The site on the acyl carrier protein of Picosynechococcus sp. posed a problem of charge. Aspartates and glutamates surrounded a few hydrophobic side chains, so a binder had to cover nonpolar surface while finding partners for carboxylates that are costly to remove from water. All structures and binding effects here were computed, not measured, and may be mistaken.

Target sequence: MNQEIFDKIKNIIVDQLDVDADSVSPESNFISDLDADSLDTVELVMAFEEEFDIDIPDDVAEKITTVGEAVNIIAEKTGAN

Starting antibody Fv: VH: QVQLQESGPGLVKPSETLSLTCTVSGFSFKIRIVHWVRQAPGKGLEWLGVISIRGLTVYNTPFTSRLTISVDTSKNQFSLKLSSVTAADTAVYYCARLVSRDGGHWGQGTLVTVSS VL: EIVLTQSPDFQSVTPKEKVTITCRASQSVSSNLHWYQQKPDQSPKLLIKHASKSVSGIPSRFSGSGSGTDFTLTINSLEAEDAATYYCQQSFQEPETFGQGTKLEIK

The predicted pose of the binder on its target:
């Protein structure tokens, strides 16, 4: 798992969801652990796309449930595998 | 502590537009998503729609032609407009964050009566 | 839209009894099902989130279970203050929806 990507999206998650930084781990589920609303998840994906200058298709974005999954998708899209 | 407070006129004439404001205040918590829910007297809860602070909205299907939900982030205010009202729109209107880490956050609700 | 059907609509209950309320969804909502309590002239209050997760400040006698289409709210030892109307709500799919409510009264 790419730590640089994780650290960047963790900052976005903490700011957008107003959660404690210590509560964000690769295993964290956006909805059940971080209490994201469905609109929160759409806005998080948009923020990730903007931060990394990538495109995450809707069918890929719908499968993202954990922070680690988001990191892996972003790493794949940016070539940082 | 987060507080949501609905405000607006309590009486609206039929065929006119119902207009409400939800003001969000609170010490250390940001509300980024607000839902609007209403409850007719003696009836259950009816979900009207949701808005993000970026202005993305989703409306419940029966209301898509009459309902507008908006946000003014400079004032920490969310607004609801429901056009062409009838007596069936008489209800207590709530703004809320339905699920959060600290539980749900609901305003007190404001009764809007649609009457001639 | 996803219809949530609660059972029963009304129940008269004795203090200290175990009470169960069910919520059936017309299609799967995974675990995105939440329970609310509403007392007369008050705003709803979140009791259980994500089917079974506790909410801070809610007495431990309240618990939730289920996933998919069948969900249960349980009050393990009813207190007189639990007389209220209870609603389930799903957040899996917009439009979000509420069940029709279950009114509990004390005998």
């Amino acid at each position: 798992m790419n730590q640089e990507i994780f650290d960047k999206i963790k900052n976005i998650i903490v700011d957008q969801l107003d959660v404690d930084a210590d509560s964000v781990s690769p295993e964290s589920n956006f909805i059940s652990d971080l209490d994201a609303d469905s609109l929160d998840t759409v806005e998080l994906v948009m923020a990730f796309e903007e931060e990394f200058d990538i495109d995450i298709p809707d069918d890929v974005a719908e499968k993202i449930t954990t922070v680690g999954e988001a990191v892996n998708i972003i790493a794949e899209k940016t070539g940082a595998n | 502590q987060v507080q949501l407070q609905e405000s607006g006129p309590g009486l609206v004439k039929p065929s006119e537009t119902l207009s409400l404001t939800c003001t969000v205040s609170g010490f250390s918590f940001k509300i980024r998503i607000v839902h609007w829910v209403r409850q007719a007297p003696g009836k259950g809860l009816e979900w009207l729609g949701v808005i993000s602070i970026r202005g993305l909205t989703v409306y419940n299907t029966p209301f898509t032609s009459r309902l507008t939900i908006s946000v003014d982030t400079s004032k920490n205010q969310f607004s609801l407009k429901l056009s062409s009202v009838t007596a069936a729109d008489t209800a207590v209107y709530y703004c809320a964050r339905l699920v959060s880490r600290d539980g749900g956050h609901w305003g007190q609700g404001t009764l809007v009566t649609v009457s001639s | 839209e996803i219809v949530l059907t609660q059972s029963p609509d009304f129940q008269s209950v004795t203090p200290k009894e175990k009470v169960t309320i069910t919520c059936r969804a017309s299609q799967s909502v995974s675990s995105n099902l939440h329970w609310y309590q509403q007392k007369p002239d008050q705003s709803p209050k979140l009791l259980i989130k994500h089917a079974s997760k506790s909410v801070s400040g809610i007495p431990s006698r309240f618990s939730g279970s289920g996933s998919g289409t069948d969900f249960t709210l349980t009050i393990n030892s009813l207190e007189a203050e639990d007389a209220a109307t209870y609603y389930c709500q799903q957040s899996f799919q917009e439009p979000e929806t509420f069940g029709q409510g279950t009114k509990l009264e004390i005998k």

Residues were numbered sequentially along each chain. Each variant was compared with the parent sequence, meaning the best design up to that point.

## Heavy-chain R32H

The swap R32H put histidine in CDR-H1, where the arginine's contacts were unknown because the starting design had no reliable pose. Under R32H, predicted affinity for the target held about steady. The variant could not be placed confidently either, and the swap was not kept.

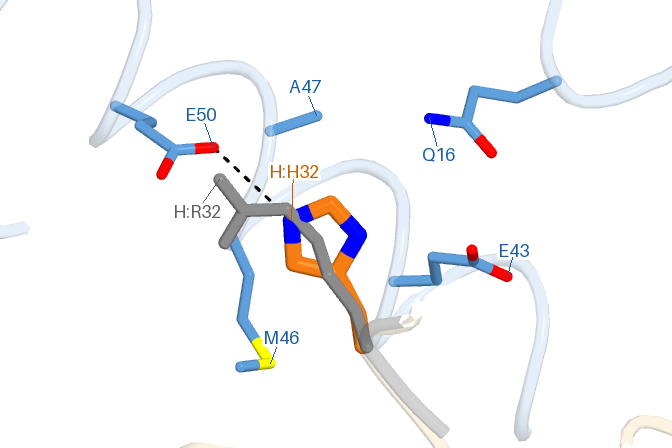
Heavy-chain R32H near target Q16, E43 and M46, with the old binder overlaid on the new pose, the old side chain gray, the new one orange and target residues blue. These views use one predicted model apiece and draw its polar contacts as dashes; the text follows the consensus of the predictions, so the two can differ.

## Heavy-chain S52K

S52K replaced a CDR-H2 serine, its partners likewise unknown, with lysine. As far as binding the target went, S52K was predicted to be detrimental. No dependable pose emerged to explain why.

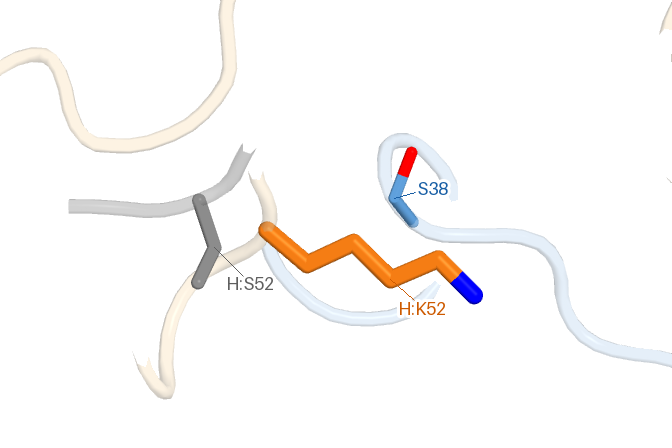
Heavy-chain S52K near target S38, with the old binder overlaid on the new pose.

## Light-chain H50D

H50D exchanged a CDR-L2 histidine of undetermined contacts for aspartate. The H50D variant was expected to lose affinity for the target. Its placement remained uncertain, so repulsion from the acidic surface was only a plausible guess.

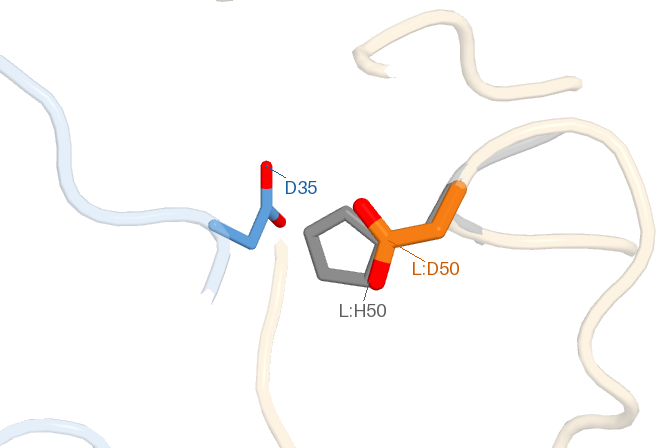
Light-chain H50D near target D35, with the old binder overlaid on the new pose.

## Heavy-chain I33V

I33V trimmed one carbon from a CDR-H1 isoleucine whose contacts could not be assigned. If I33V were made, binding to the target would be expected to improve. The complex now had a credible pose, with valine against target L39 and D40, suggesting that the shorter branch fitted more easily. This variant became the parent sequence.

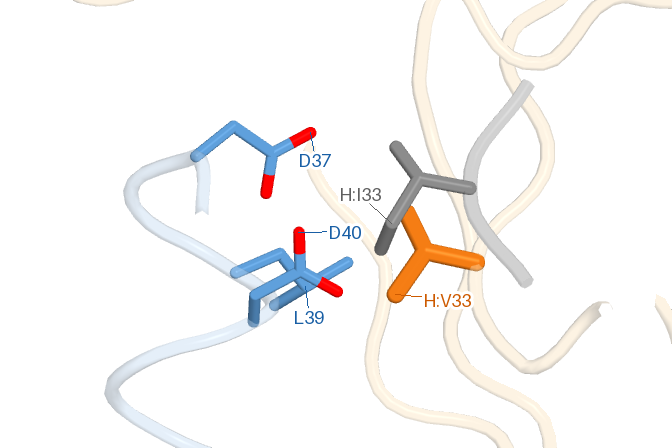
Heavy-chain I33V with target D37, L39 and D40.

## Heavy-chain R101Q

R101Q changed a CDR-H3 arginine that only hydrogen-bonded through its backbone to target D35. Under R101Q, predicted affinity went up sharply. Glutamine kept that bond, rested against target V19, and hydrogen-bonded to target S23 and the backbone of D20. Its shorter, neutral amide apparently matched these polar groups well. The swap was carried forward.

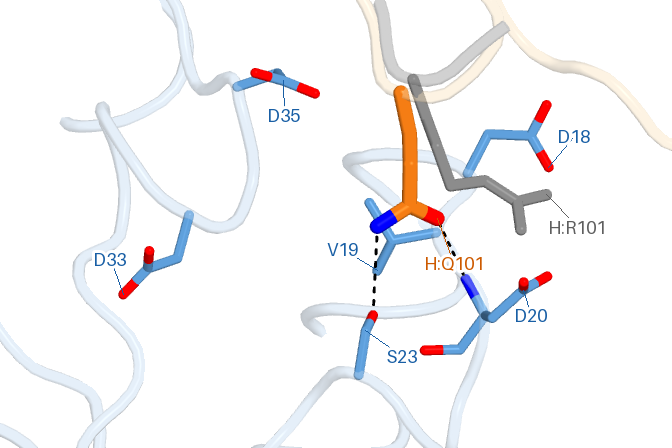
Heavy-chain R101Q with target V19, D20, S23 and D35.

## Heavy-chain R54L/L56I

R54L/L56I altered two CDR-H2 residues. R54 had lain against target E43 and M46, forming a salt bridge with E43, while L56 grazed target L39, V42, E43 and M46. For modelled binding, the pair was beneficial, and both swaps joined the parent sequence.

L54 packed against target E43, and I56 kept the same glancing contacts. Heavy-chain R32 moved its salt bridge from target D15 to E43, while heavy-chain S52 stopped packing against E43. The new bridge may have compensated for the one R54 had made, but neither swap could be credited alone.

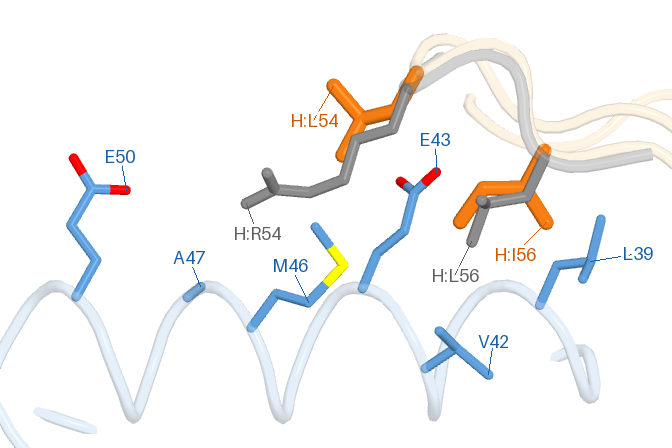
Heavy-chain R54L/L56I with target L39, V42, E43 and M46.

## Heavy-chain V33G

V33G removed a side chain that by now sat against target D37 and L39. The V33G variant was predicted to lose a great deal of affinity. Glycine made no lasting contact, neighbouring contacts rearranged, and heavy-chain R97 lost its bonds to target D40 and the D35 backbone. Valine probably both filled space and steadied the surrounding polar network.

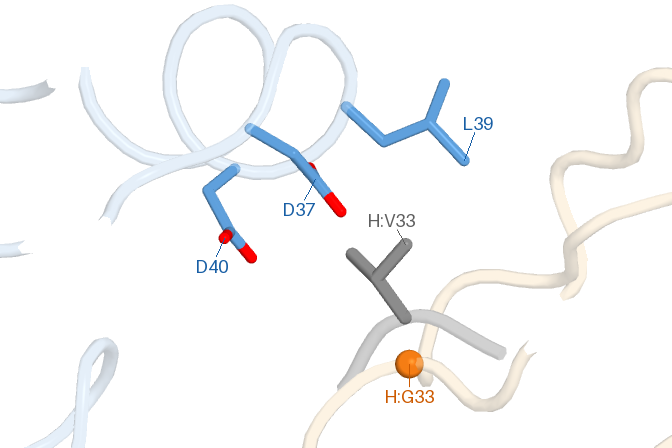
Heavy-chain V33G with target D37, L39 and D40.

## Heavy-chain Q101R

Q101R restored arginine where glutamine touched target V19, D20, S23 and D35. If this swap were made, binding would be expected to suffer. Arginine kept the backbone bond to D35 and formed a salt bridge with D20, but gave up glutamine's other contacts. An ion pair seemed worth less here than well-placed hydrogen bonds and packing.

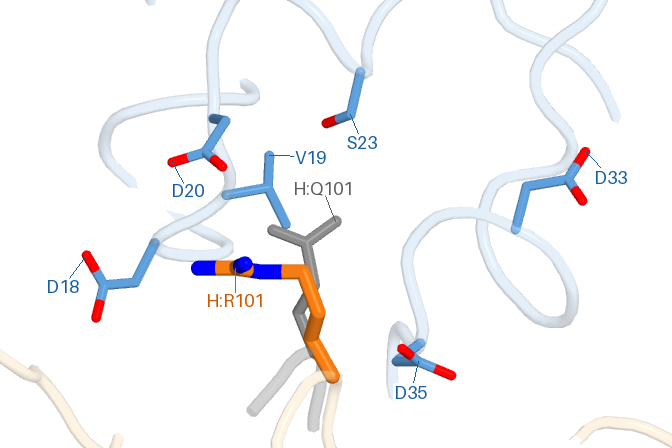
Heavy-chain Q101R with target V19, D20, S23 and D35.

## Heavy-chain V50F/S52Y

V50F/S52Y introduced aromatic rings at two CDR-H2 positions that touched target L39, with S52 also hydrogen-bonding to target E43. Under V50F/S52Y, computed affinity went down steeply. No trustworthy pose remained. The rings may have crowded L39, though their separate effects were unresolved.

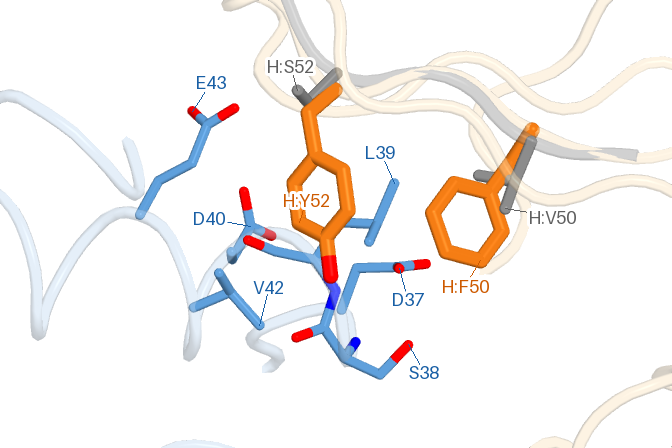
Heavy-chain V50F/S52Y near target L39 and E43, with the variant overlaid on the earlier pose.

## Light-chain K49N

K49N replaced a framework lysine that lay against target D35 and formed a salt bridge with it. As far as predicted binding went, K49N was severely detrimental. The binder could no longer be placed with confidence. Asparagine presumably lacked the reach and charge to pair with D35.

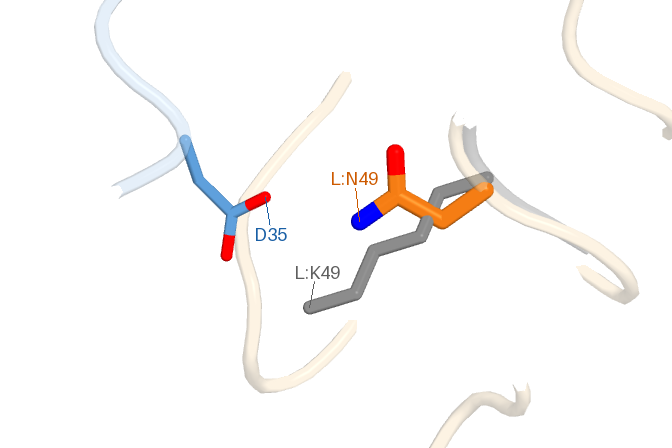
Light-chain K49N near target D35, with the variant overlaid on the earlier pose.

## Heavy-chain V33I

V33I returned isoleucine to the spot where valine met target D37 and L39. The V33I variant was expected to lose affinity. Isoleucine touched both residues and target D40 as well, so the contacts alone did not explain the loss. Its extra carbon may have made the fit too tight.

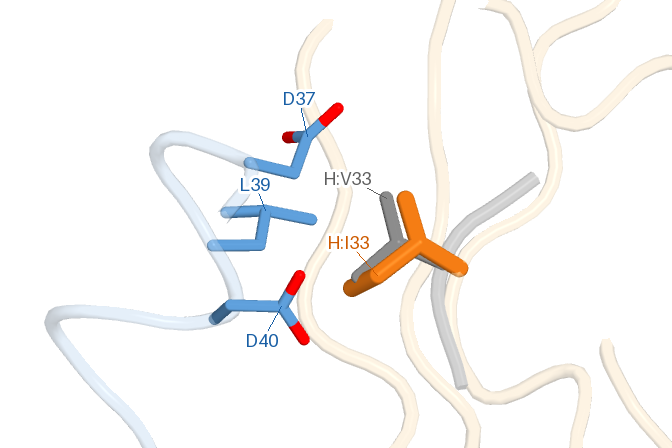
Heavy-chain V33I with target D37, L39 and D40.

## Light-chain K49R

K49R substituted arginine for the lysine paired with target D35. If K49R were made, binding would, by prediction, be badly compromised. Arginine retained the packing and salt bridge, but heavy-chain V99 lost contact with D35, and heavy-chain Q101 lost its hydrogen bonds to target D20 and S23. The broader guanidinium group probably displaced CDR-H3, suggesting that shape mattered alongside charge.

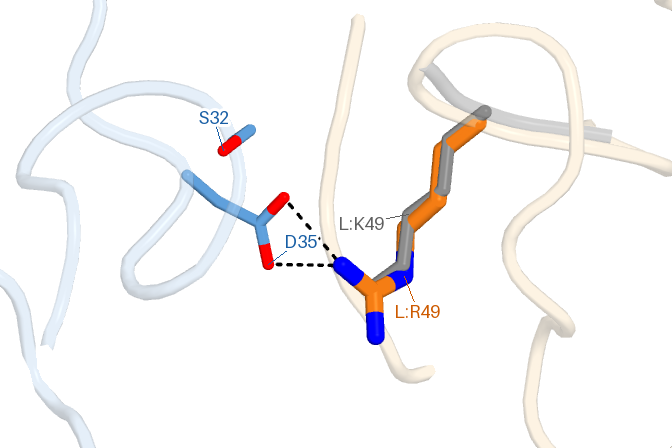
Light-chain K49R with target S32 and D35.

## Heavy-chain L54K

L54K placed a positive charge where leucine leaned on target E43. Under L54K, modelled affinity fell markedly. The binder adopted a different pose, with lysine touching target M46 and forming salt bridges with target E49 and D55. Those carboxylates may have drawn it away from a better overall fit.

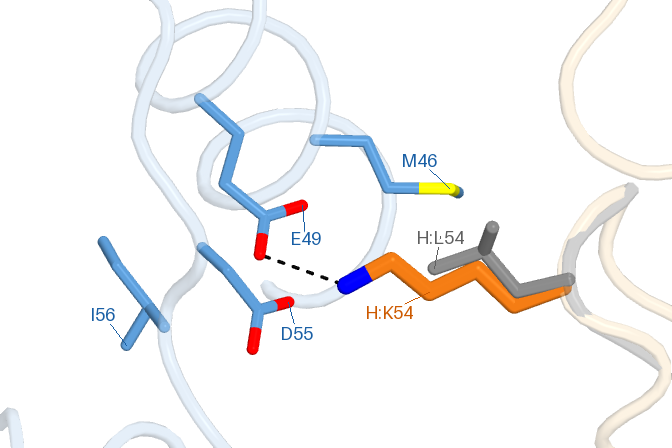
Heavy-chain L54K with target M46, E49 and D55, with the old binder overlaid on the new pose.

## Light-chain E94G

E94G removed a CDR-L3 side chain that hydrogen-bonded to target S38. For binding the target, E94G was computed to be detrimental. Glycine made no persistent contact, so the missing bond, and perhaps a looser loop, likely accounted for the cost.

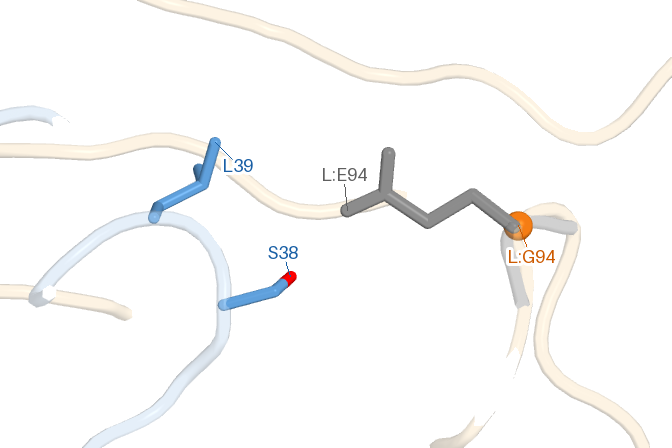
Light-chain E94G with target S38 and L39.

## Heavy-chain G103E/light-chain K53Q

G103E/K53Q changed both chains. Heavy-chain G103 had no stable target contact, whereas light-chain K53 hydrogen-bonded to the backbone of target S32 and formed a salt bridge with target D33. The variant was predicted to lose affinity heavily.

Q53 kept the hydrogen bond but not the bridge, and E103 found no steady partner. Heavy-chain V99 lost target D35, and heavy-chain Q101 lost target V19 and D20. A more negative binder and a disturbed CDR-H3 could both have contributed, and neither swap was tested alone.

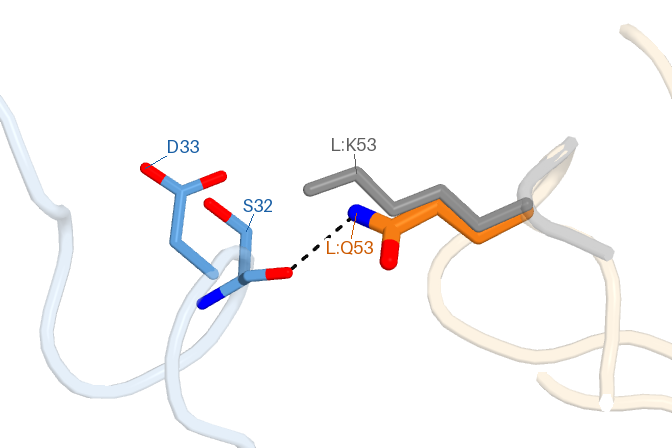
Light-chain K53Q with target S32 and D33.

## What the predictions favored

The best design carried heavy-chain I33V/R54L/L56I/R101Q and an unchanged light chain. Its interface was modelled confidently, and its predicted binding was far better than that of the start.

Final sequence: VH: QVQLQESGPGLVKPSETLSLTCTVSGFSFKIRVVHWVRQAPGKGLEWLGVISILGITVYNTPFTSRLTISVDTSKNQFSLKLSSVTAADTAVYYCARLVSQDGGHWGQGTLVTVSS VL: EIVLTQSPDFQSVTPKEKVTITCRASQSVSSNLHWYQQKPDQSPKLLIKHASKSVSGIPSRFSGSGSGTDFTLTINSLEAEDAATYYCQQSFQEPETFGQGTKLEIK

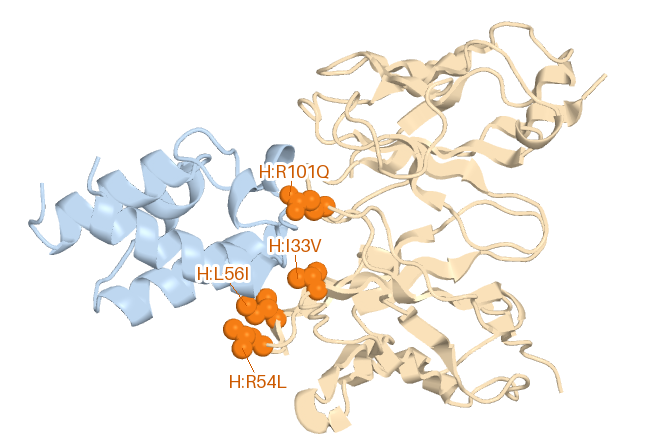
The whole final complex, with the target pale blue, the binder pale orange and side chains that differ from the start as orange spheres.

Around target L39, the predictions favored compact heavy-chain side chains: valine at 33, over both glycine and isoleucine, together with V50 and S52. Nearby, they preferred heavy-chain L54 and I56 as a pair. At heavy-chain 101, they favored a glutamine able to reach target V19, D20 and S23.

The favored positive charges each had a specific partner. Light-chain K49 and K53 paired with target D35 and D33, and heavy-chain K30, R32 and R97 with target D15, E43 and D40, respectively. Light-chain H50 and E94 added hydrogen bonds.

The predictions argued against paired aromatics at heavy-chain 50 and 52, against glycine in place of a contacting side chain, and against even a conservative swap at light-chain K49. They also disfavored lysine at heavy-chain 52 or 54 and arginine at heavy-chain 101: acidic as this target was, positive charge appeared useful only where it preserved the surrounding fit.